Mutating a nanobody against a transglycosylase SLT domain protein

The target is a transglycosylase SLT domain-containing protein from a Gemmatimonadota bacterium.

Target sequence: MWNAGRSRAAAALLCVLAPGALEAQSGKSDEAAFLRAVGEHFATPPGEVMVLSRWDLSTAEIPVVLRLATRAGVPPDVVVAQRRRGASWLEIARTYSVHAGDFHVPINGSAGFLAAVYARFEARVASEWRDVSLSDEELVGLVNVRFLSRSLGVPASSVLSELGGGDVVAAYIRLSGRY

Starting nanobody, numbered sequentially rather than by an antibody scheme: QVQLQESGGGLVMTGGSLRLSCAVSGRIDSNYAMAWFRQAPGKEREFVSGMYWSVDVTYSADSVKDRFTISRDKTKNTVYLQMNSLKPEDTAVYYCAAKPRTFLLAMIENSDNLYWGQGTQVTVSS

Structure prediction before any mutation:
Amino acid sequence: MWNAGRSRAAAALLCVLAPGALEAQSGKSDEAAFLRAVGEHFATPPGEVMVLSRWDLSTAEIPVVLRLATRAGVPPDVVVAQRRRGASWLEIARTYSVHAGDFHVPINGSAGFLAAVYARFEARVASEWRDVSLSDEELVGLVNVRFLSRSLGVPASSVLSELGGGDVVAAYIRLSGRY
Amino acid sequence: QVQLQESGGGLVMTGGSLRLSCAVSGRIDSNYAMAWFRQAPGKEREFVSGMYWSVDVTYSADSVKDRFTISRDKTKNTVYLQMNSLKPEDTAVYYCAAKPRTFLLAMIENSDNLYWGQGTQVTVSS
Repeated sequence: MWNAGRSRAAAALLCVLAPGALEAQSGKSDEAAFLRAVGEHFATPPGEVMVLSRWDLSTAEIPVVLRLATRAGVPPDVVVAQRRRGASWLEIARTYSVHAGDFHVPINGSAGFLAAVYARFEARVASEWRDVSLSDEELVGLVNVRFLSRSLGVPASSVLSELGGGDVVAAYIRLSGRY
Repeated sequence: QVQLQESGGGLVMTGGSLRLSCAVSGRIDSNYAMAWFRQAPGKEREFVSGMYWSVDVTYSADSVKDRFTISRDKTKNTVYLQMNSLKPEDTAVYYCAAKPRTFLLAMIENSDNLYWGQGTQVTVSS
């Protein structure tokens, strides 16, 4: 245990905080890299993508906003407004004639944390996939699997294995080969 | 590109009403965001109210949201700001602004590279 106010204890705290500060700085740098990739994929300027991150959206939800806005032909904050009024992502999608089946991503191999979703799809013929229920987390997962697979040129199954706990930024960094 | 010309400013008593107009010259497509900003003497320019040309979605600053209403008339290529219950602190030069292929939240955060009108003076006297 270090004494409060000692210069050595303060230096040790700065050294301990330096790993945390590096981790926070690295996390901020990693998030910026992810958001640049989002902007490139959706043809949206990086500064405008960053604005969305400041409006009560998780980083993983930003590709959902941009995909729906692009599909609907509306500005992204129209979609944000629907979300802020309490609509689920699937409810918002339905107002633009986007249904659960439109989020399906073909995979070979394990569905990982989306296994329940793929079981629901597999229980139906493809013409009935519009009737599949998706939670917000499941829909966000499917959108990011497709986005990361397409943005990085990697198989969707590889994305699923890295995206486990839902940390899209970490998955992006590991898949792009950045450590 | 577009050109913007404001009109309808003037002197008005506290509690009064005024309607500003912004005539838009040039071609507006479905992707335009339109906004009113204002600048009081010695203050930074601030966002007042905005809307999309094609979609009926508006945003207004908290200080005006119960008193000011933005609207547009597509047949006249004109954006309006209806200003009710005016207060002395509403005294400012009011500017119309526009940008294609952007969204209102982005315009509020960064007003660089907008098309601007020349401004119209609104003075609210006690």

All structures and binding outcomes here are computed, not measured.

1. The first candidate combines Tyr59Asn in CDR2 with Leu105Val in CDR3, and is expected to be a much weaker binder than the starting design, our baseline. Originally, Tyr59 rests against target Asp77 and hydrogen-bonds to its backbone, while Leu105 touches target Trp55 and Asp77 and bonds to the latter through its own backbone. The mutant cannot be placed reliably on the target. Shorter side chains may leave gaps, but neither mutation can be blamed alone.

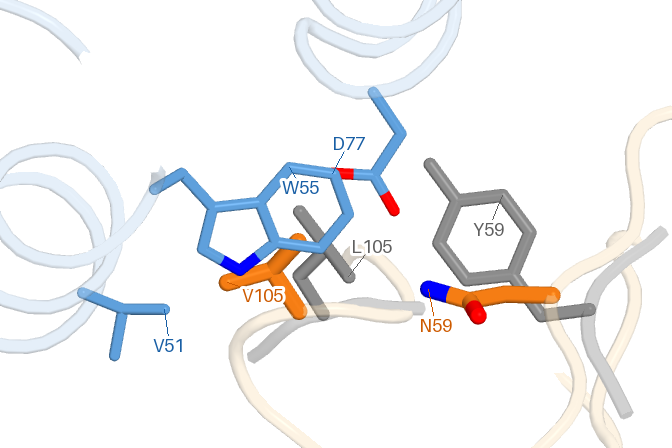
Leu105Val and Tyr59Asn, with old side chains in gray, new ones in orange and target Val51, Trp55 and Asp77 in blue. Only one of the repeated predictions is pictured each time, with dashes for its possible hydrogen bonds; the text counts only contacts that most of the models share.

2. Pairing Tyr52Phe in CDR2 with Thr102Asp in CDR3 gives a much weaker predicted binder. Tyr52 lies against target Pro75 and Asp77, hydrogen-bonding to the aspartate, and Thr102 hydrogen-bonds to target Glu48. No dependable pose emerges, but the chemistry suggests two problems: phenylalanine lacks the bonding hydroxyl, and aspartate brings a negative charge toward an acidic partner.

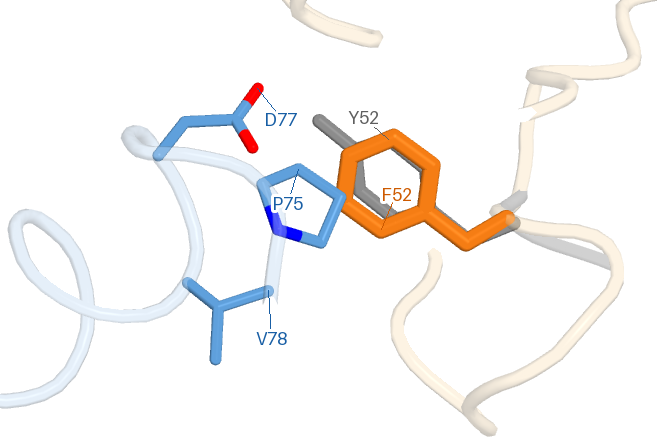
Tyr52Phe laid onto the baseline pose, with target Pro75, Asp77 and Val78.

3. With Met34Leu in CDR1, the nanobody is expected to bind about as well as before. Neither side chain makes lasting contact with the target, which probably explains why this hydrophobic swap matters little. The baseline keeps methionine.

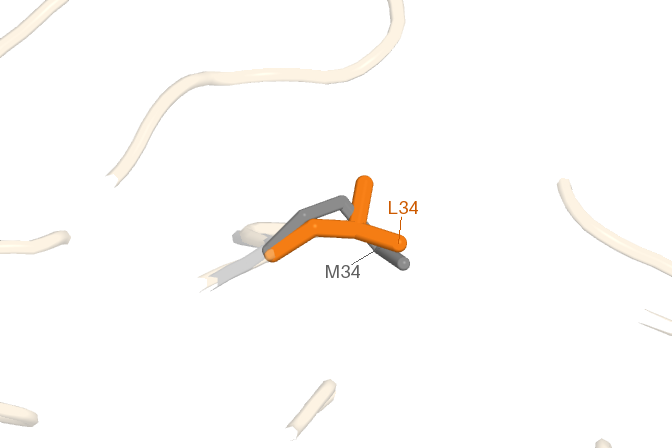
Met34Leu, with no target residue close enough to draw.

4. Phe103Tyr, in CDR3, is expected to make a weaker binder. Phe103 nestles among target Glu48, Val51, Leu52, Pro76 and Asp77. Tyrosine adds a hydrogen bond to the Glu48 backbone but gives up Val51 and Asp77. New contacts elsewhere, from binder Leu105 to target Val80 and binder Ile108 to target Trp55, do not compensate. The site seems to suit a ring without a hydroxyl.

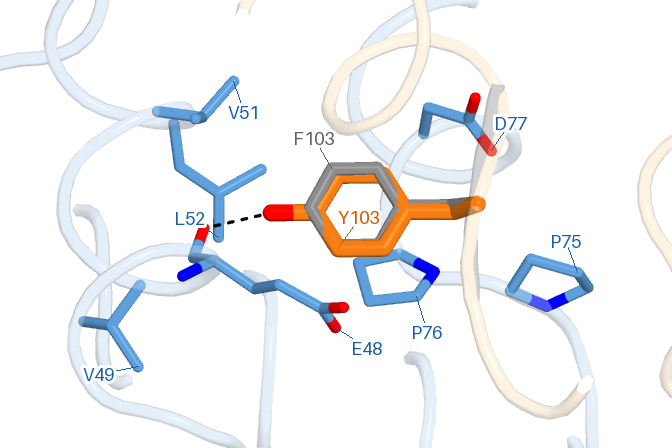
Phe103Tyr among target Glu48, Val51, Leu52, Pro76 and Asp77.

5. The candidate carrying Arg101Lys and Leu104Ile, both in CDR3, is expected to be a stronger binder and becomes the baseline. Lysine only grazes target Glu48, as arginine does, and isoleucine preserves the backbone hydrogen bond from position 104 to target Asp77. These unchanged contacts do not explain the gain, and either mutation or both could be responsible.

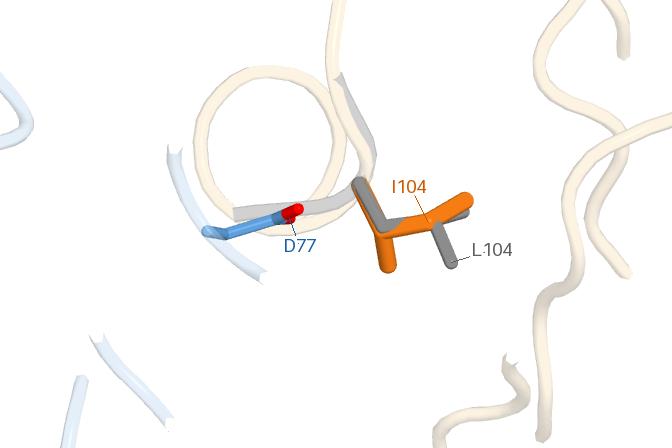
Leu104Ile beside target Asp77, with the old binder laid onto the new pose.

6. Ala106Lys and Glu109Lys together yield a far weaker predicted binder. In the baseline's CDR3, Ala106 sits against target Glu48, while Glu109 touches target Val51 and forms a salt bridge with target Arg54. The mutant's placement is uncertain. Reversing the charge at 109 probably turns attraction into repulsion, and lysine may be too long for position 106.

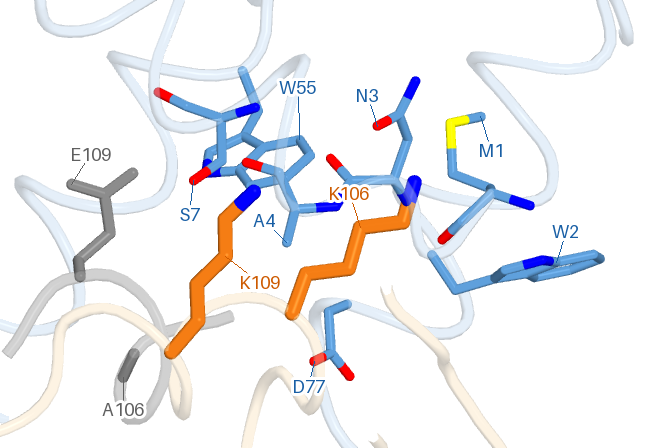
Glu109Lys and Ala106Lys laid onto the baseline pose, with target residues including Trp2, Trp55 and Asp77.

7. Next comes Val55Ile in CDR2, which is expected to give a stronger binder and is carried forward. Valine hardly reaches target Pro75, whereas isoleucine, one carbon larger, settles against it. Better hydrophobic contact with the proline ring in this target loop is the likely benefit.

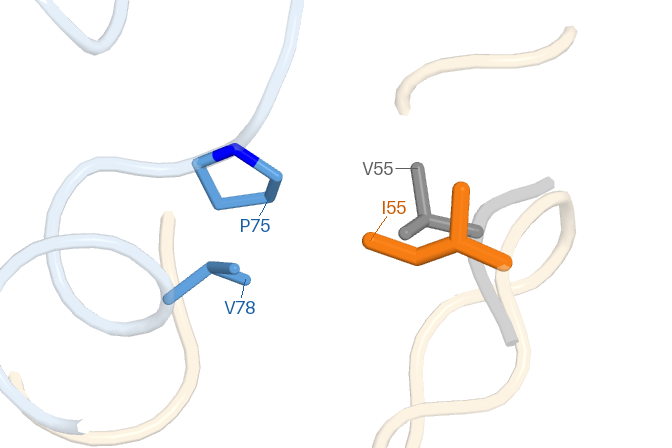
Val55Ile next to target Pro75 and Val78.

8. For Phe103Arg with Leu105Tyr, the prediction is a much weaker binder. Phe103 normally fills the site around target Leu52 and Pro76, and Leu105 lies against target Trp55 and Asp77. The new contacts cannot be assigned with confidence. Putting a charge in a partly nonpolar site could be costly, as could fitting a bulkier ring beside Trp55.

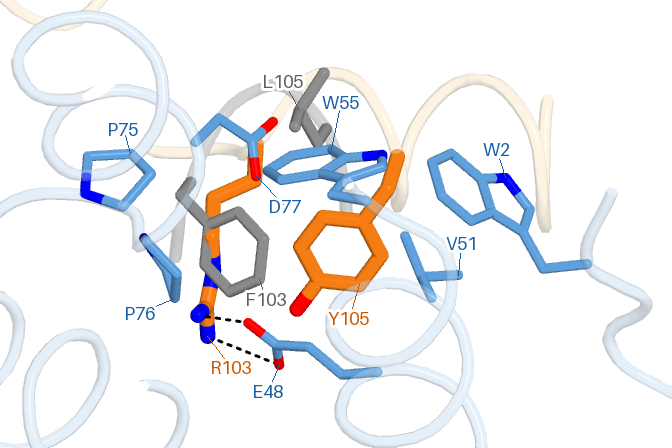
Phe103Arg and Leu105Tyr with target residues including Glu48, Trp55, Pro76 and Asp77.

9. Ile55Lys plus Leu105Ala is expected to produce a far weaker binder. This pair replaces the hydrophobic side chains that meet target Pro75 and Trp55, respectively, and no convincing pose results. Lost nonpolar packing is a plausible cause, although Leu105 again changes alongside another residue, so its own share is unknown.

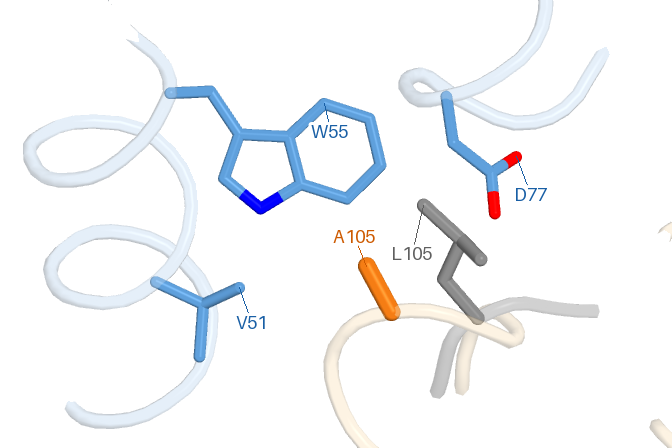
Leu105Ala near target Val51, Trp55 and Asp77.

10. Tyr59Arg on its own makes a weaker predicted binder. In the current baseline, the tyrosine leans on target Asp77 and hydrogen-bonds to both its backbone and its side chain. Arginine loses all of this and merely brushes target Trp55. A positive charge near an aspartate does not guarantee a salt bridge, and a ring appears to fit better here.

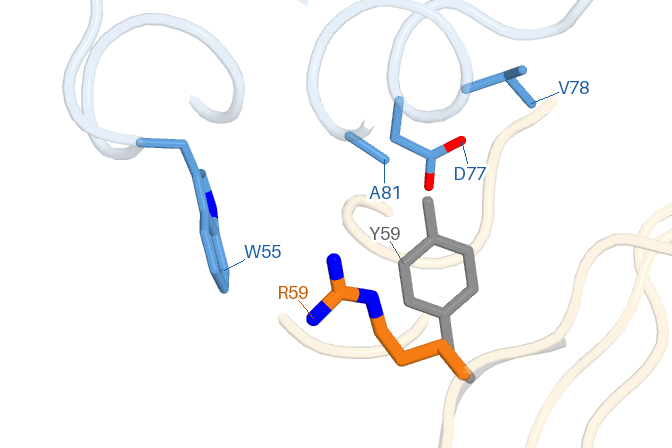
Tyr59Arg with target Trp55, Asp77, Val78 and Ala81.

11. The Ala106Arg candidate is expected to be a much weaker binder. Locally it looks attractive, since arginine keeps alanine's contact with target Glu48 and adds a salt bridge to it. However, binder Thr102 loses its hydrogen bond to that glutamate, and binder Ile55 comes away from target Pro75. Accommodating the long side chain apparently costs more than the charge pair returns.

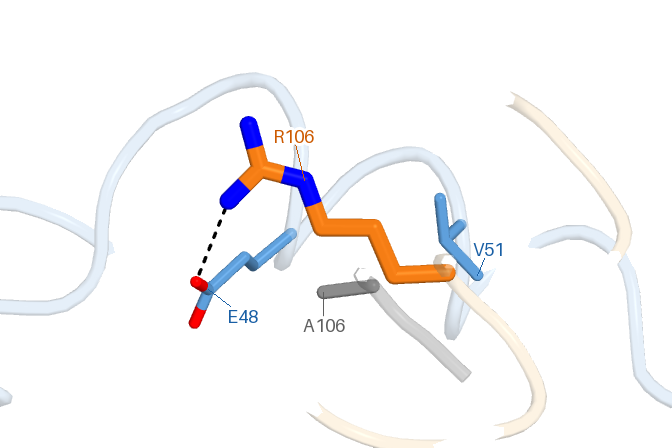
Ala106Arg beside target Glu48 and Val51.

12. With Val57Phe in CDR2, the design is expected to be a stronger binder, and it becomes the baseline. Valine reaches only target Val78, while phenylalanine spreads across Asp77, Val78 and Ala81 on a target helix. The pose shifts, bringing binder Tyr59 and Ile108 against target Trp55, and binder Leu105 against target Val80. In exchange, Tyr59 gives up its packing and backbone hydrogen bond with target Asp77, and binder Phe103 leaves target Val51. Broader hydrophobic coverage seems to outweigh those losses.

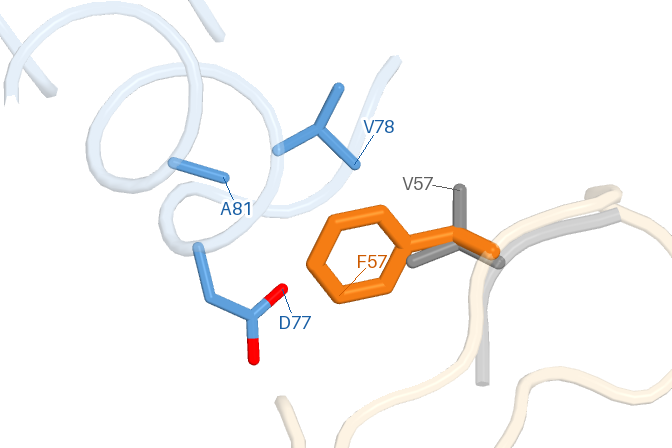
Val57Phe alongside target Asp77, Val78 and Ala81.

13. Tyr59Trp leaves predicted binding about the same, so tyrosine stays. In the shifted pose, Tyr59 rests only on target Trp55, whereas tryptophan also reaches target Asp77, Ala81 and Arg84. The position evidently has room for a larger ring, but the contacts do not explain why its wider reach brings no gain.

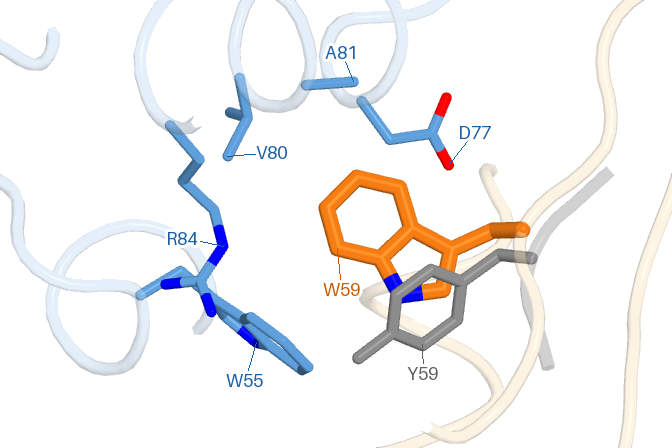
Tyr59Trp with target Trp55, Asp77, Val80, Ala81 and Arg84.

14. Combining Phe103Asn and Glu109Phe is expected to give a much weaker binder. Asparagine hydrogen-bonds to target Glu48 and still touches Asp77, but leaves Leu52 and Pro76 uncovered. Phe109 lies against target Val51 and Trp55, without the glutamate's salt bridge to Arg54 or hydrogen bond to Trp55. Binder Thr102 also loses its bond to target Glu48, and binder Ile108 its contact with target Trp55. Both swaps plausibly hurt, one removing a nonpolar anchor and the other a charged one.

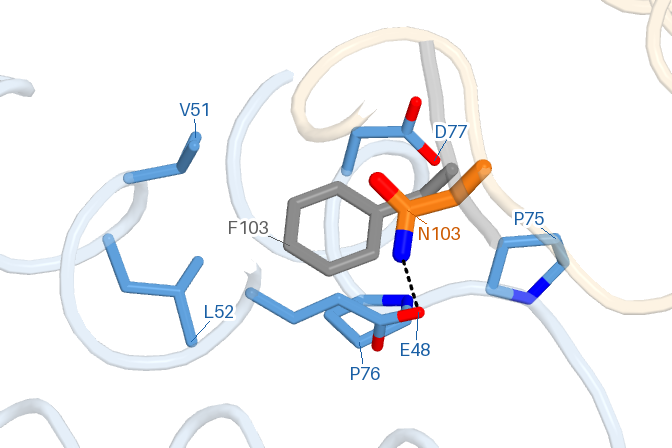
Phe103Asn among target Glu48, Val51, Leu52, Pro76 and Asp77.

15. A candidate with Tyr52Ile and Phe103Thr comes out as a far weaker predicted binder. Both original rings touch target Asp77, with Tyr52 also covering target Pro75 and Phe103 covering target Glu48, Leu52 and Pro76. There is no trustworthy pose for the mutant. The smaller, branched replacements probably cannot span those surfaces, and isoleucine cannot supply tyrosine's hydrogen bond.

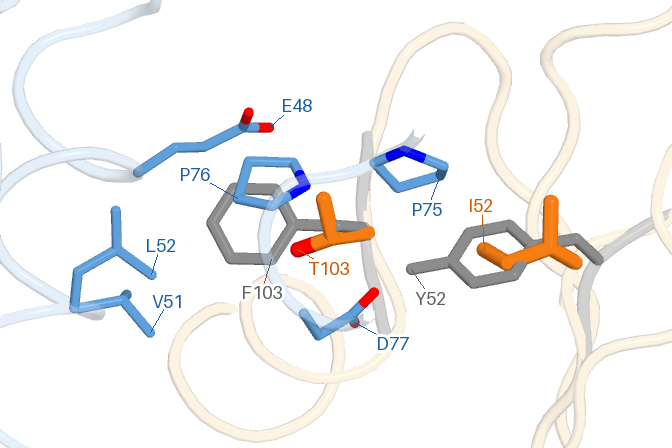
Phe103Thr and Tyr52Ile laid onto the baseline pose, with target Glu48, Leu52, Pro75, Pro76 and Asp77.

16. Ile104His is expected to make the nanobody a much weaker binder. Ile104 bonds to target Asp77 through its backbone, which histidine could in principle do too, yet the mutant finds no reliable placement. That contact alone does not explain the drop. Perhaps an aliphatic side chain, whether leucine or isoleucine, helps hold CDR3 in shape.

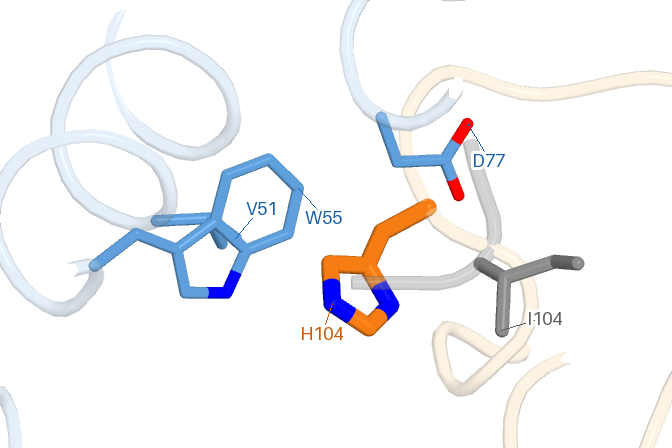
Ile104His near target Val51, Trp55 and Asp77.

17. Phe103Leu gives a weaker predicted binder. Leucine still touches target Glu48 and Asp77 but no longer reaches Leu52 or Pro76. Binder Phe57 also loses contact with target Asp77, and binder Thr102 and Ala106 lose their hold on target Glu48. Hydrophobicity alone seems insufficient here without the size and flat shape of the phenyl ring.

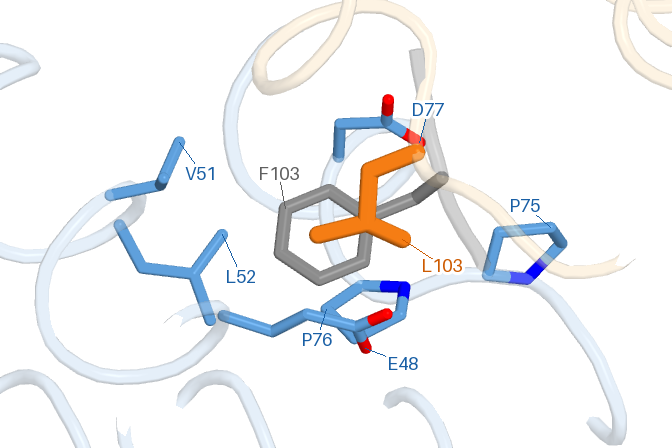
Phe103Leu among target Glu48, Val51, Leu52, Pro76 and Asp77.

The best design overall is candidate 12, which carries Val55Ile, Val57Phe, Arg101Lys and Leu104Ile. It is expected to be a much stronger binder than the starting nanobody, and its interface is modelled with confidence.

Final sequence: QVQLQESGGGLVMTGGSLRLSCAVSGRIDSNYAMAWFRQAPGKEREFVSGMYWSIDFTYSADSVKDRFTISRDKTKNTVYLQMNSLKPEDTAVYYCAAKPKTFILAMIENSDNLYWGQGTQVTVSS

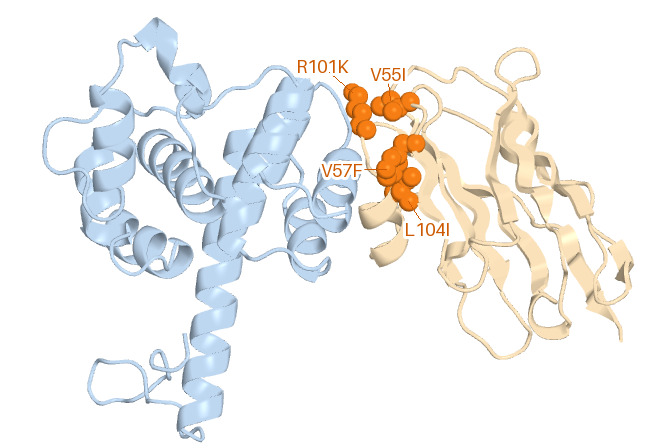
The whole final complex, with the target in pale blue, the binder in pale orange and the side chains that differ from the start as orange spheres.

The predictions favor a binder that surrounds target Asp77 with hydrogen bonds and covers the nonpolar surface nearby. Binder Tyr52 and the backbones of Ile104 and Leu105 supply those bonds. In CDR2, larger hydrophobic side chains help: isoleucine at 55 against target Pro75, and phenylalanine at 57 against target Val78 and Ala81. Binder position 59 does about equally well with tyrosine or tryptophan.

In CDR3, the predictions favor phenylalanine at 103 over both tyrosine and leucine. The best model also has Leu105 and Ile108 against target Trp55, Thr102 and a small Ala106 beside target Glu48, and an acidic Glu109 paired with target Arg54. The case for binder positions 52, 102, 105 and 109 rests on contacts and paired mutations, and for 108 on contacts alone.

The changes to avoid are arginine at binder position 59 or 106, histidine at 104, and smaller or more polar residues at 103. In these predictions, a new hydrogen bond or salt bridge does not pay when it disturbs the packing around it.